User: What is the target, and where does the binder sit?

Reply: It is a rhodanese-like domain-containing protein from Bacillales, possibly just one domain of it. The site spans its N-terminal helix, neighbouring strands and loops, and its C-terminal end. A minibinder of 87 residues meets it mainly through its second helix and second strand. All structures and binding changes here are computed, not measured.

User: The target sequence is MSGKELKNIVEKKGKQFIDVRTVGEYRGNHMKGFQNIPLNELASKANQLDKNKEVIVICQSGMRSKQAAKMLKKLGFQQVINVSGGMNAL

The starting binder, our first baseline, is NNEEEADKPDPDGIEHIYEVEIRLKKGGRPALNITSKSRRKVIRIAEDFMRVLAYNLGDKSIIYILRRLAPSGEVLEEEERTLIVPQ

The two are predicted to dock like this:
């Protein structure tokens, strides 16, 4: 799979792949195709995301992204999917 | 979409929940759990996630489990497959 195909999945299929780890964690390693919005910034930046498109959230262990998913659901996001094992399961 | 969906409403029928679970190892943690009332939706999201995994991790053997759940959470059907995500 090329980088074009990954970009197409992320952009054209309406998926929003969010890594809610700290900037330092993200810079150290991350899944290509995930953008970094740290958990403590998510509420203020949620308006940059489309509430009608699926959001996939990841963190290191699954705990912060579970909190992120709860927050996004309260903000009206239709479908939020937590990567339950986080980066640790990868 | 399907005329079957439009022609066969059963307002008293039980809606099932579909779940896809993805693991990289049989004894490992799930990488993803997706649930929806739409079977097609959970499969589509799972496939997109598996493509992202393949791009990042190369050739991987992925365990893919599709379940149909009662509203109580009881597993009514389960199918497990081991897939190799294409490069």
């Amino acid at each position: 799979m090329s980088g074009k195909e990954l970009k197409n999945i992320v952009e054209k299929k309406g998926k929003q792949f969010i890594d809610v780890r700290t900037v330092g964690e993200y810079r150290g390693n991350h899944m290509k195709g995930f953008q970094n919005i740290p958990l403590n910034e998510l509420a203020s930046k949620a308006n940059q995301l489309d509430k009608n498109k699926e959001v996939i959230v990841i963190c290191q262990s699954g705990m912060r992204s579970k909190q992120a998913a709860k927050m996004l659901k309260k903000l009206g996001f239709q479908q939020v999917i937590n990567v339950s094992g986080g980066m640790n399961a990868l | 979409n399907n005329e079957e969906e439009a022609d066969k409403p059963d307002p008293d029928g039980i809606e099932h929940i579909y779940e896809v679970e993805i693991r990289l190892k049989k004894g490992g943690r799930p990488a993803l759990n997706i649930t929806s009332k739409s079977r097609r939706k959970v499969i589509r999201i799972a496939e997109d996630f598996m493509r992202v995994l393949a791009y990042n991790l190369g050739d991987k053997s992925i365990i893919y489990i599709l379940r149909r759940l009662a509203p109580s959470g009881e597993v009514l059907e389960e199918e497990e497959r081991t897939l190799i995500v294409p490069q």

What is the expected binding outcome of p.Asn56Leu in the binder?

Reply: Probably greatly diminished binding. Asn56, on the second helix, rests against target Met31 and Lys32 and hydrogen-bonds to the Lys32 backbone. With leucine, no reliable complex emerges. Leucine is similar in size but lacks the amide, so that bond likely matters.

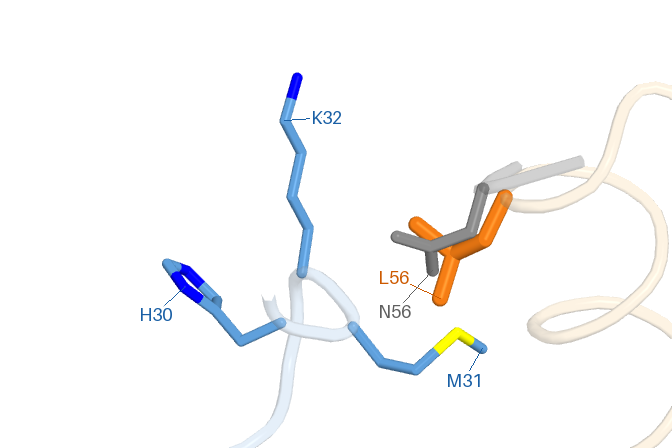
Binder p.Asn56Leu on the earlier pose, old side chain gray and new orange, with target His30, Met31 and Lys32 in blue. In every panel, a dashed line is a polar contact in that particular model; only those that persist from model to model count as bonds in the text.

User: Evaluate p.Tyr55Leu: better binder, worse binder, or equivalent?

Reply: Worse, by prediction. Tyr55, on the same helix, lies against target Met1, Ser2, Gly3, Leu6 and Lys32. The leucine variant has no dependable placement, perhaps because a smaller side chain cannot cover what the broad ring does.

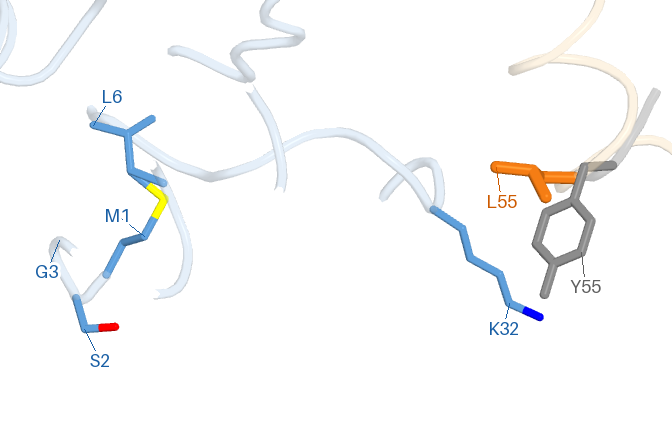
Binder p.Tyr55Leu with target Met1, Ser2, Gly3, Leu6 and Lys32.

User: Is the p.Arg44Met variant a poorer binder than the baseline?

Reply: No, it is predicted to be equivalent. Helical Arg44 forms a salt bridge with target Glu54 but sits near the positive Lys15. Methionine makes no lasting contact, so losing both attraction and repulsion may balance out. Binder Arg51 also gains a salt bridge to target Glu5.

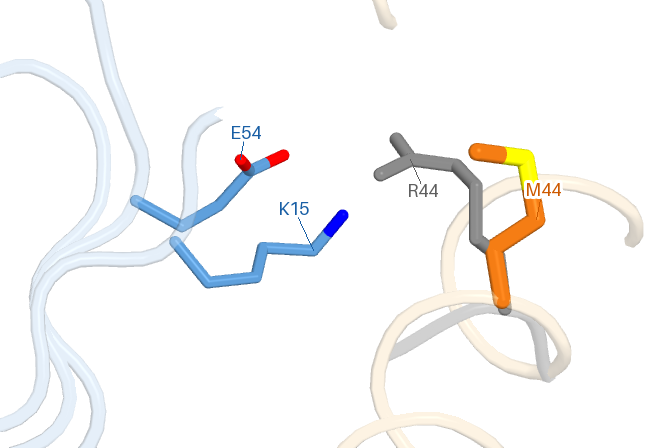
Binder p.Arg44Met with target Lys15 and Glu54.

User: What is the expected outcome of p.Asp48Asn?

Reply: Probably unchanged binding. Asp48, a helical turn further along, touches target Ile9 and Lys15 and forms salt bridges with Lys13 and Lys15. Neutral asparagine keeps only the Lys15 packing, and binder Pro30 loses its backbone bond to target Gly85. The charge appears dispensable.

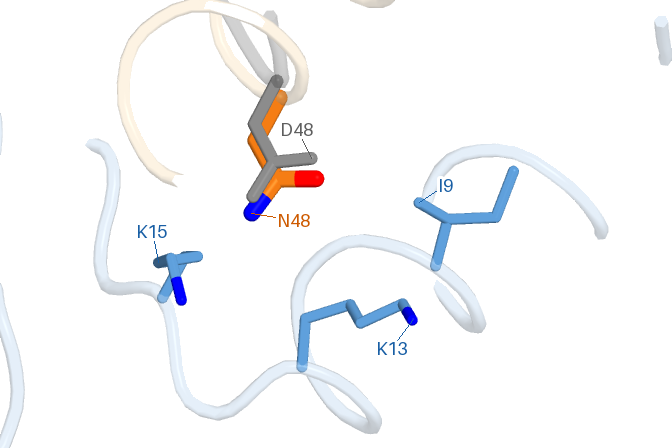
Binder p.Asp48Asn with target Ile9, Lys13 and Lys15.

User: Evaluate p.Val52Glu against the baseline.

Reply: A worse binder, as modelled. Val52 points from the helix onto target Leu6 and Phe17. Glutamate leaves the binding arrangement uncertain, plausibly because burying a charge against nonpolar side chains strips away its water without compensation.

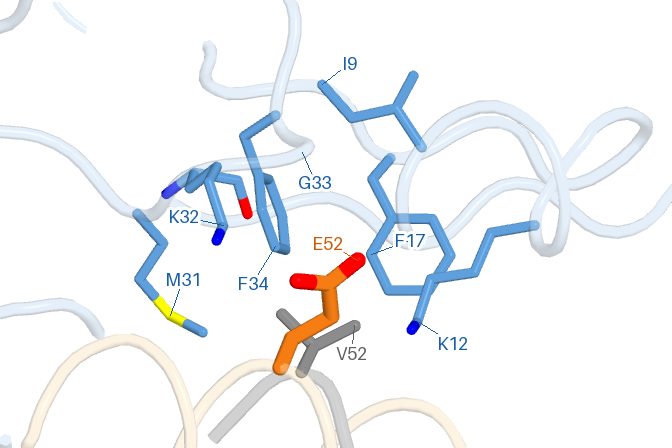
Binder p.Val52Glu with target residues including Ile9, Phe17, Met31 and Phe34.

User: Is p.Arg44His a poorer binder?

Reply: No, the prediction is about equal. Histidine exchanges the salt bridge to target Glu54 and the nearby like charge for a hydrogen bond to Lys15. Together with methionine, this suggests a tolerant position. None of the edits so far is kept.

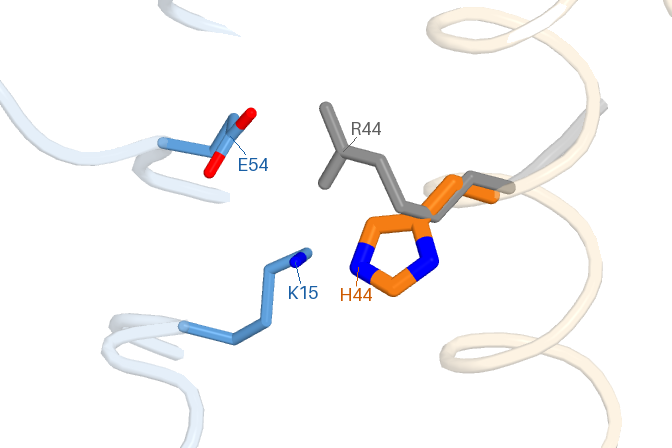
Binder p.Arg44His with target Lys15 and Glu54.

User: What should we expect from p.Val75Thr?

Reply: Probably improved binding, and it enters the baseline. Neither valine nor the more polar threonine makes steady target contact from this loop. Elsewhere, binder Lys26 gains hydrogen bonds to the backbones of target Ala89 and Leu90 and packs against Leu90. Binder Pro30 and Ala31 lose their backbone pairing with target Gly85 and Ser84, and binder Leu32 leaves target Val83. These distant shifts do not clearly explain the gain.

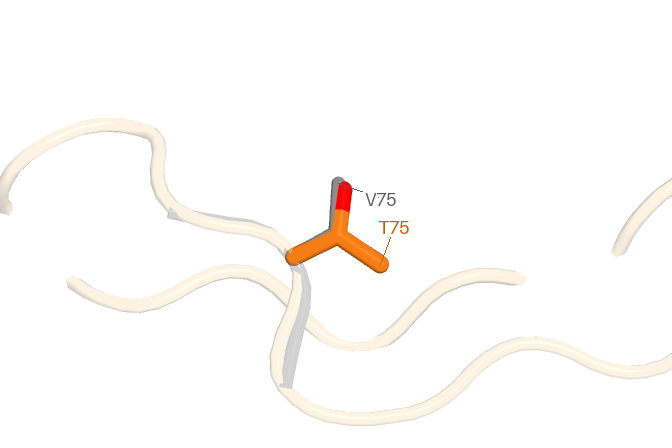
Binder p.Val75Thr, with the old binder laid onto the new pose and no target residue close enough to draw.

User: Evaluate p.Pro30Leu in this round: better, worse, or equivalent?

Reply: Much better, by prediction, so it joins p.Val75Thr in the baseline. Pro30, on the second strand, contacts target Gly85, Asn88 and Ala89, whereas leucine covers Gly85, Gly86 and Ala89. Binder Ala31 regains its backbone bond to target Ser84, binder Leu32 moves from target Gly86 to Ile81, and binder Glu3 forms a salt bridge with target Lys15. Binder Lys26 gives up its Ala89 bond and Leu90 packing.

Proline has a constrained backbone and no amide hydrogen, so replacing it may help the strand settle against the target, while leucine supplies nonpolar cover.

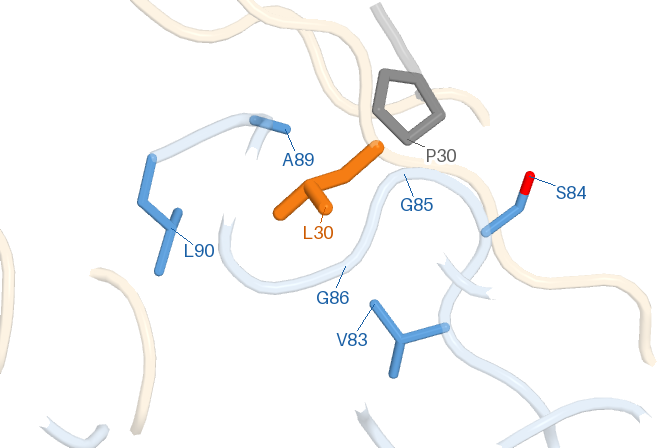
Binder p.Pro30Leu, with the old binder laid onto the new pose, beside target Val83, Ser84, Gly85, Gly86, Ala89 and Leu90.

User: Is p.Phe49Lys a poorer binder than this baseline?

Reply: Yes, far poorer in the prediction. Phe49 extends from the helix into a hydrophobic patch of target Met31, Phe34, Ile56 and Val83. With lysine, no convincing complex forms. It probably both loses the ring's packing and brings a charge into nonpolar surroundings.

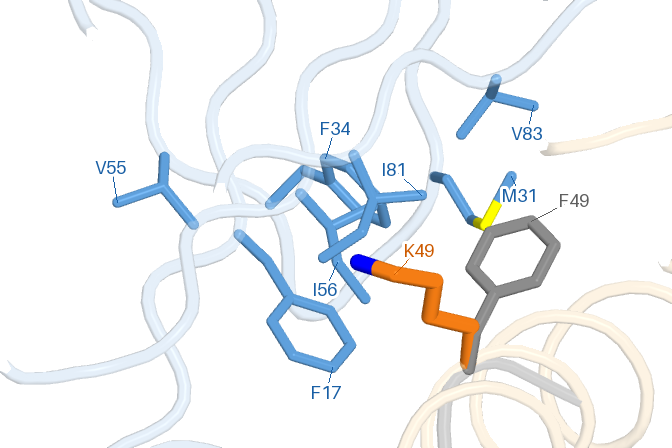
Binder p.Phe49Lys on the earlier pose, with target residues including Met31, Phe34, Ile56 and Val83.

User: What is the expected outcome of p.Asn33Asp?

Reply: Probably unchanged binding. Asn33, on the second strand, only grazes target Ile81 and Asn82, and aspartate also brushes Ser84. Binder Leu30 shifts from target Gly85 to Val83, and the salt bridge from binder Glu3 disappears. Such light contact may be why a charge is tolerated.

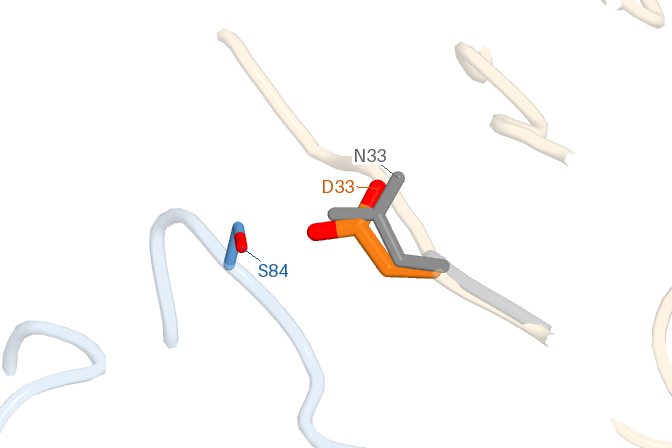
Binder p.Asn33Asp with target Ser84.

User: How does p.Leu24Trp compare with the baseline?

Reply: Equivalent, as computed. Leu24, on the first strand, touches target Ala89, and tryptophan reaches Leu90 too. Binder Leu30 picks up target Val83, while binder Leu53 loses target Met31. The extra bulk seems to fit without helping.

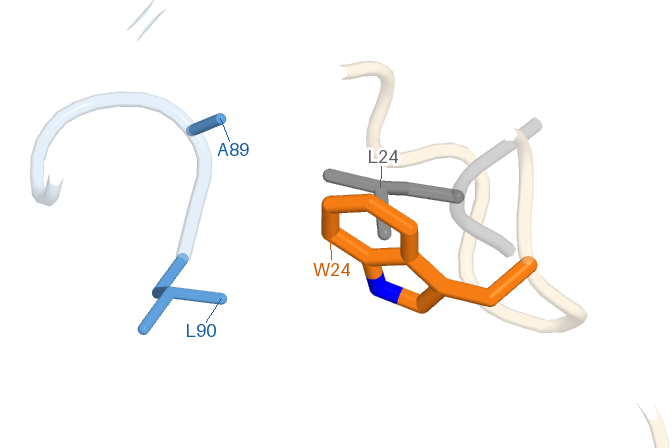
Binder p.Leu24Trp with target Ala89 and Leu90.

User: Is p.Leu30Met a poorer binder?

Reply: No, an equivalent one is predicted. Methionine keeps target Ala89 but swaps Gly85 and Gly86 for Val83 and Leu90, which binder Leu57 now also touches. This fits the idea that the earlier gain needs a nonpolar replacement for proline, though not leucine specifically.

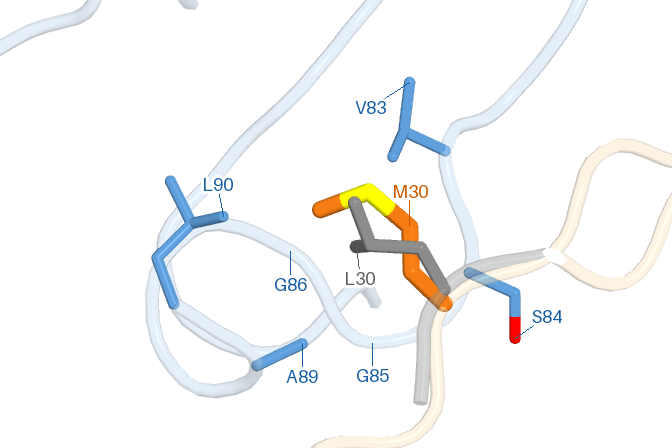
Binder p.Leu30Met with target Val83, Ser84, Gly85, Gly86, Ala89 and Leu90.

User: What is expected of p.Lys60Ser?

Reply: Probably unchanged binding. Neither lysine nor serine has a persistent target contact from this loop, so the lost charge has no evident partner.

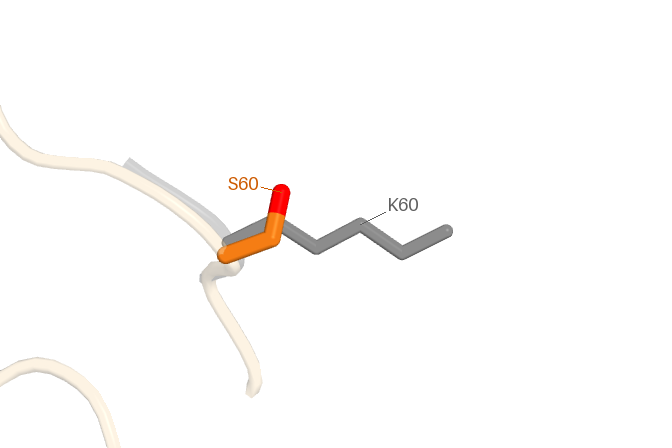
Binder p.Lys60Ser, with no target residue close enough to draw.

User: Evaluate p.Arg51Lys: better, worse, or equivalent?

Reply: Equivalent, by prediction. Both side chains reach from the helix to target Met1 and Ile9, presumably using their long hydrocarbon stems. Lysine also comes near the like charge of target Lys13, at no apparent cost.

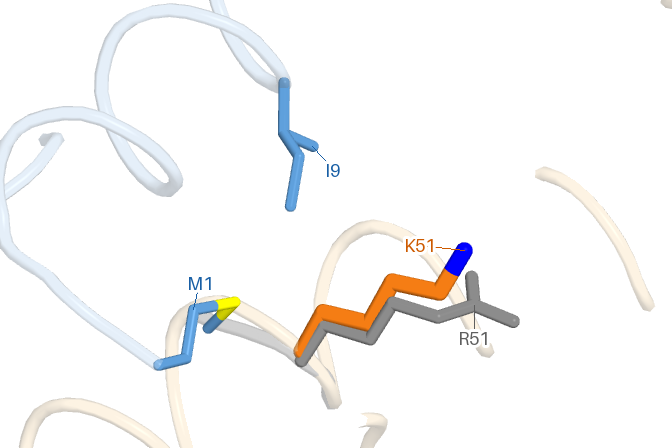
Binder p.Arg51Lys with target Met1 and Ile9.

User: Is p.Ile34Val a poorer binder?

Reply: No, it is expected to bind about as well. Ile34, on the second strand, rests on target Ile81, and valine keeps that contact. Both are branched, nonpolar and suited to strands, so the extra carbon seems unnecessary.

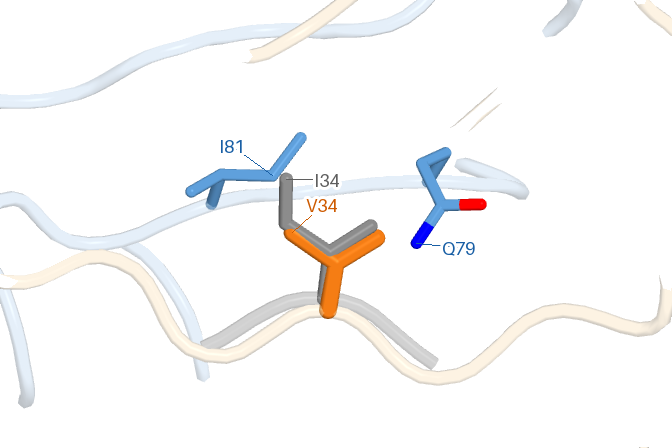
Binder p.Ile34Val with target Gln79 and Ile81.

User: What is the expected outcome of p.Leu24Phe?

Reply: Probably unchanged binding. Like tryptophan, phenylalanine adds target Leu90 to the Ala89 contact, and binder Leu30 gains target Val83. Again, more contact brings no clear benefit.

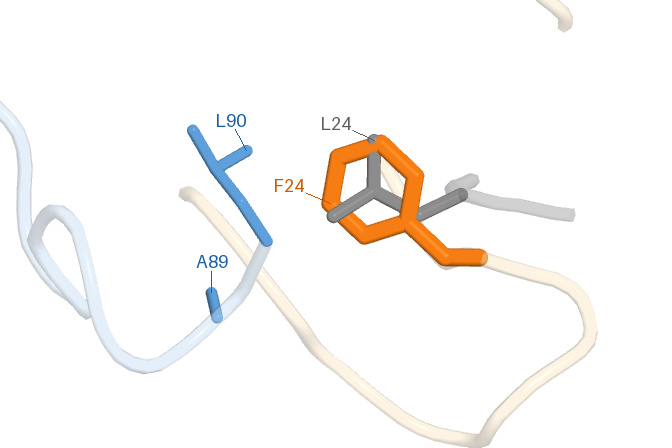
Binder p.Leu24Phe with target Ala89 and Leu90.

User: Which design is best overall?

Reply: The one carrying p.Pro30Leu/p.Val75Thr. It is predicted to bind far better than the start, with a confidently modelled interface.

Its sequence is NNEEEADKPDPDGIEHIYEVEIRLKKGGRLALNITSKSRRKVIRIAEDFMRVLAYNLGDKSIIYILRRLAPSGETLEEEERTLIVPQ

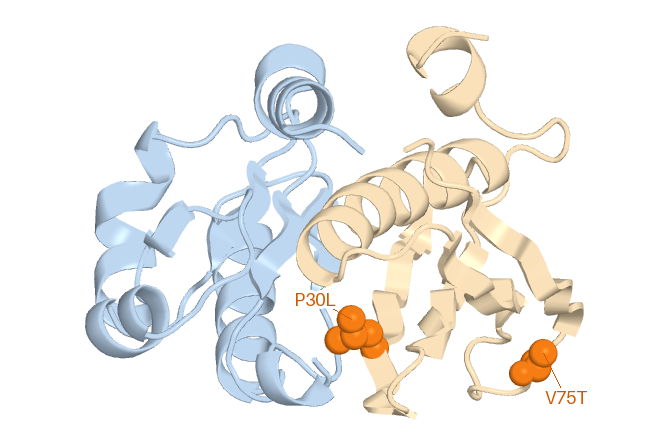
The final complex, target pale blue and binder pale orange, with side chains changed from the start as orange spheres.

User: What does this target want from a binder?

Reply: The predictions favor a helix with a hydrophobic centre. Binder Phe49 and Val52 cover the target patch of Leu6, Phe17, Met31, Phe34, Ile56 and Val83. Beside them, the target appears to want a broad ring at binder position 55, against its N-terminus, and an amide at 56 to bond with its Lys32 backbone.

On the second strand, the predictions favor leucine or methionine at binder position 30, alongside a backbone bond from Ala31 to target Ser84. Either isoleucine or valine at 34 serves against target Ile81. Threonine is favored at binder position 75, for unclear reasons.

Binder positions 24, 33, 44, 48, 51 and 60 tolerate the substitutions tried, and the salt bridges at 44 and 48 each look optional. The predictions argue against charges at 49 or 52, leucine at 55 or 56, and proline at 30.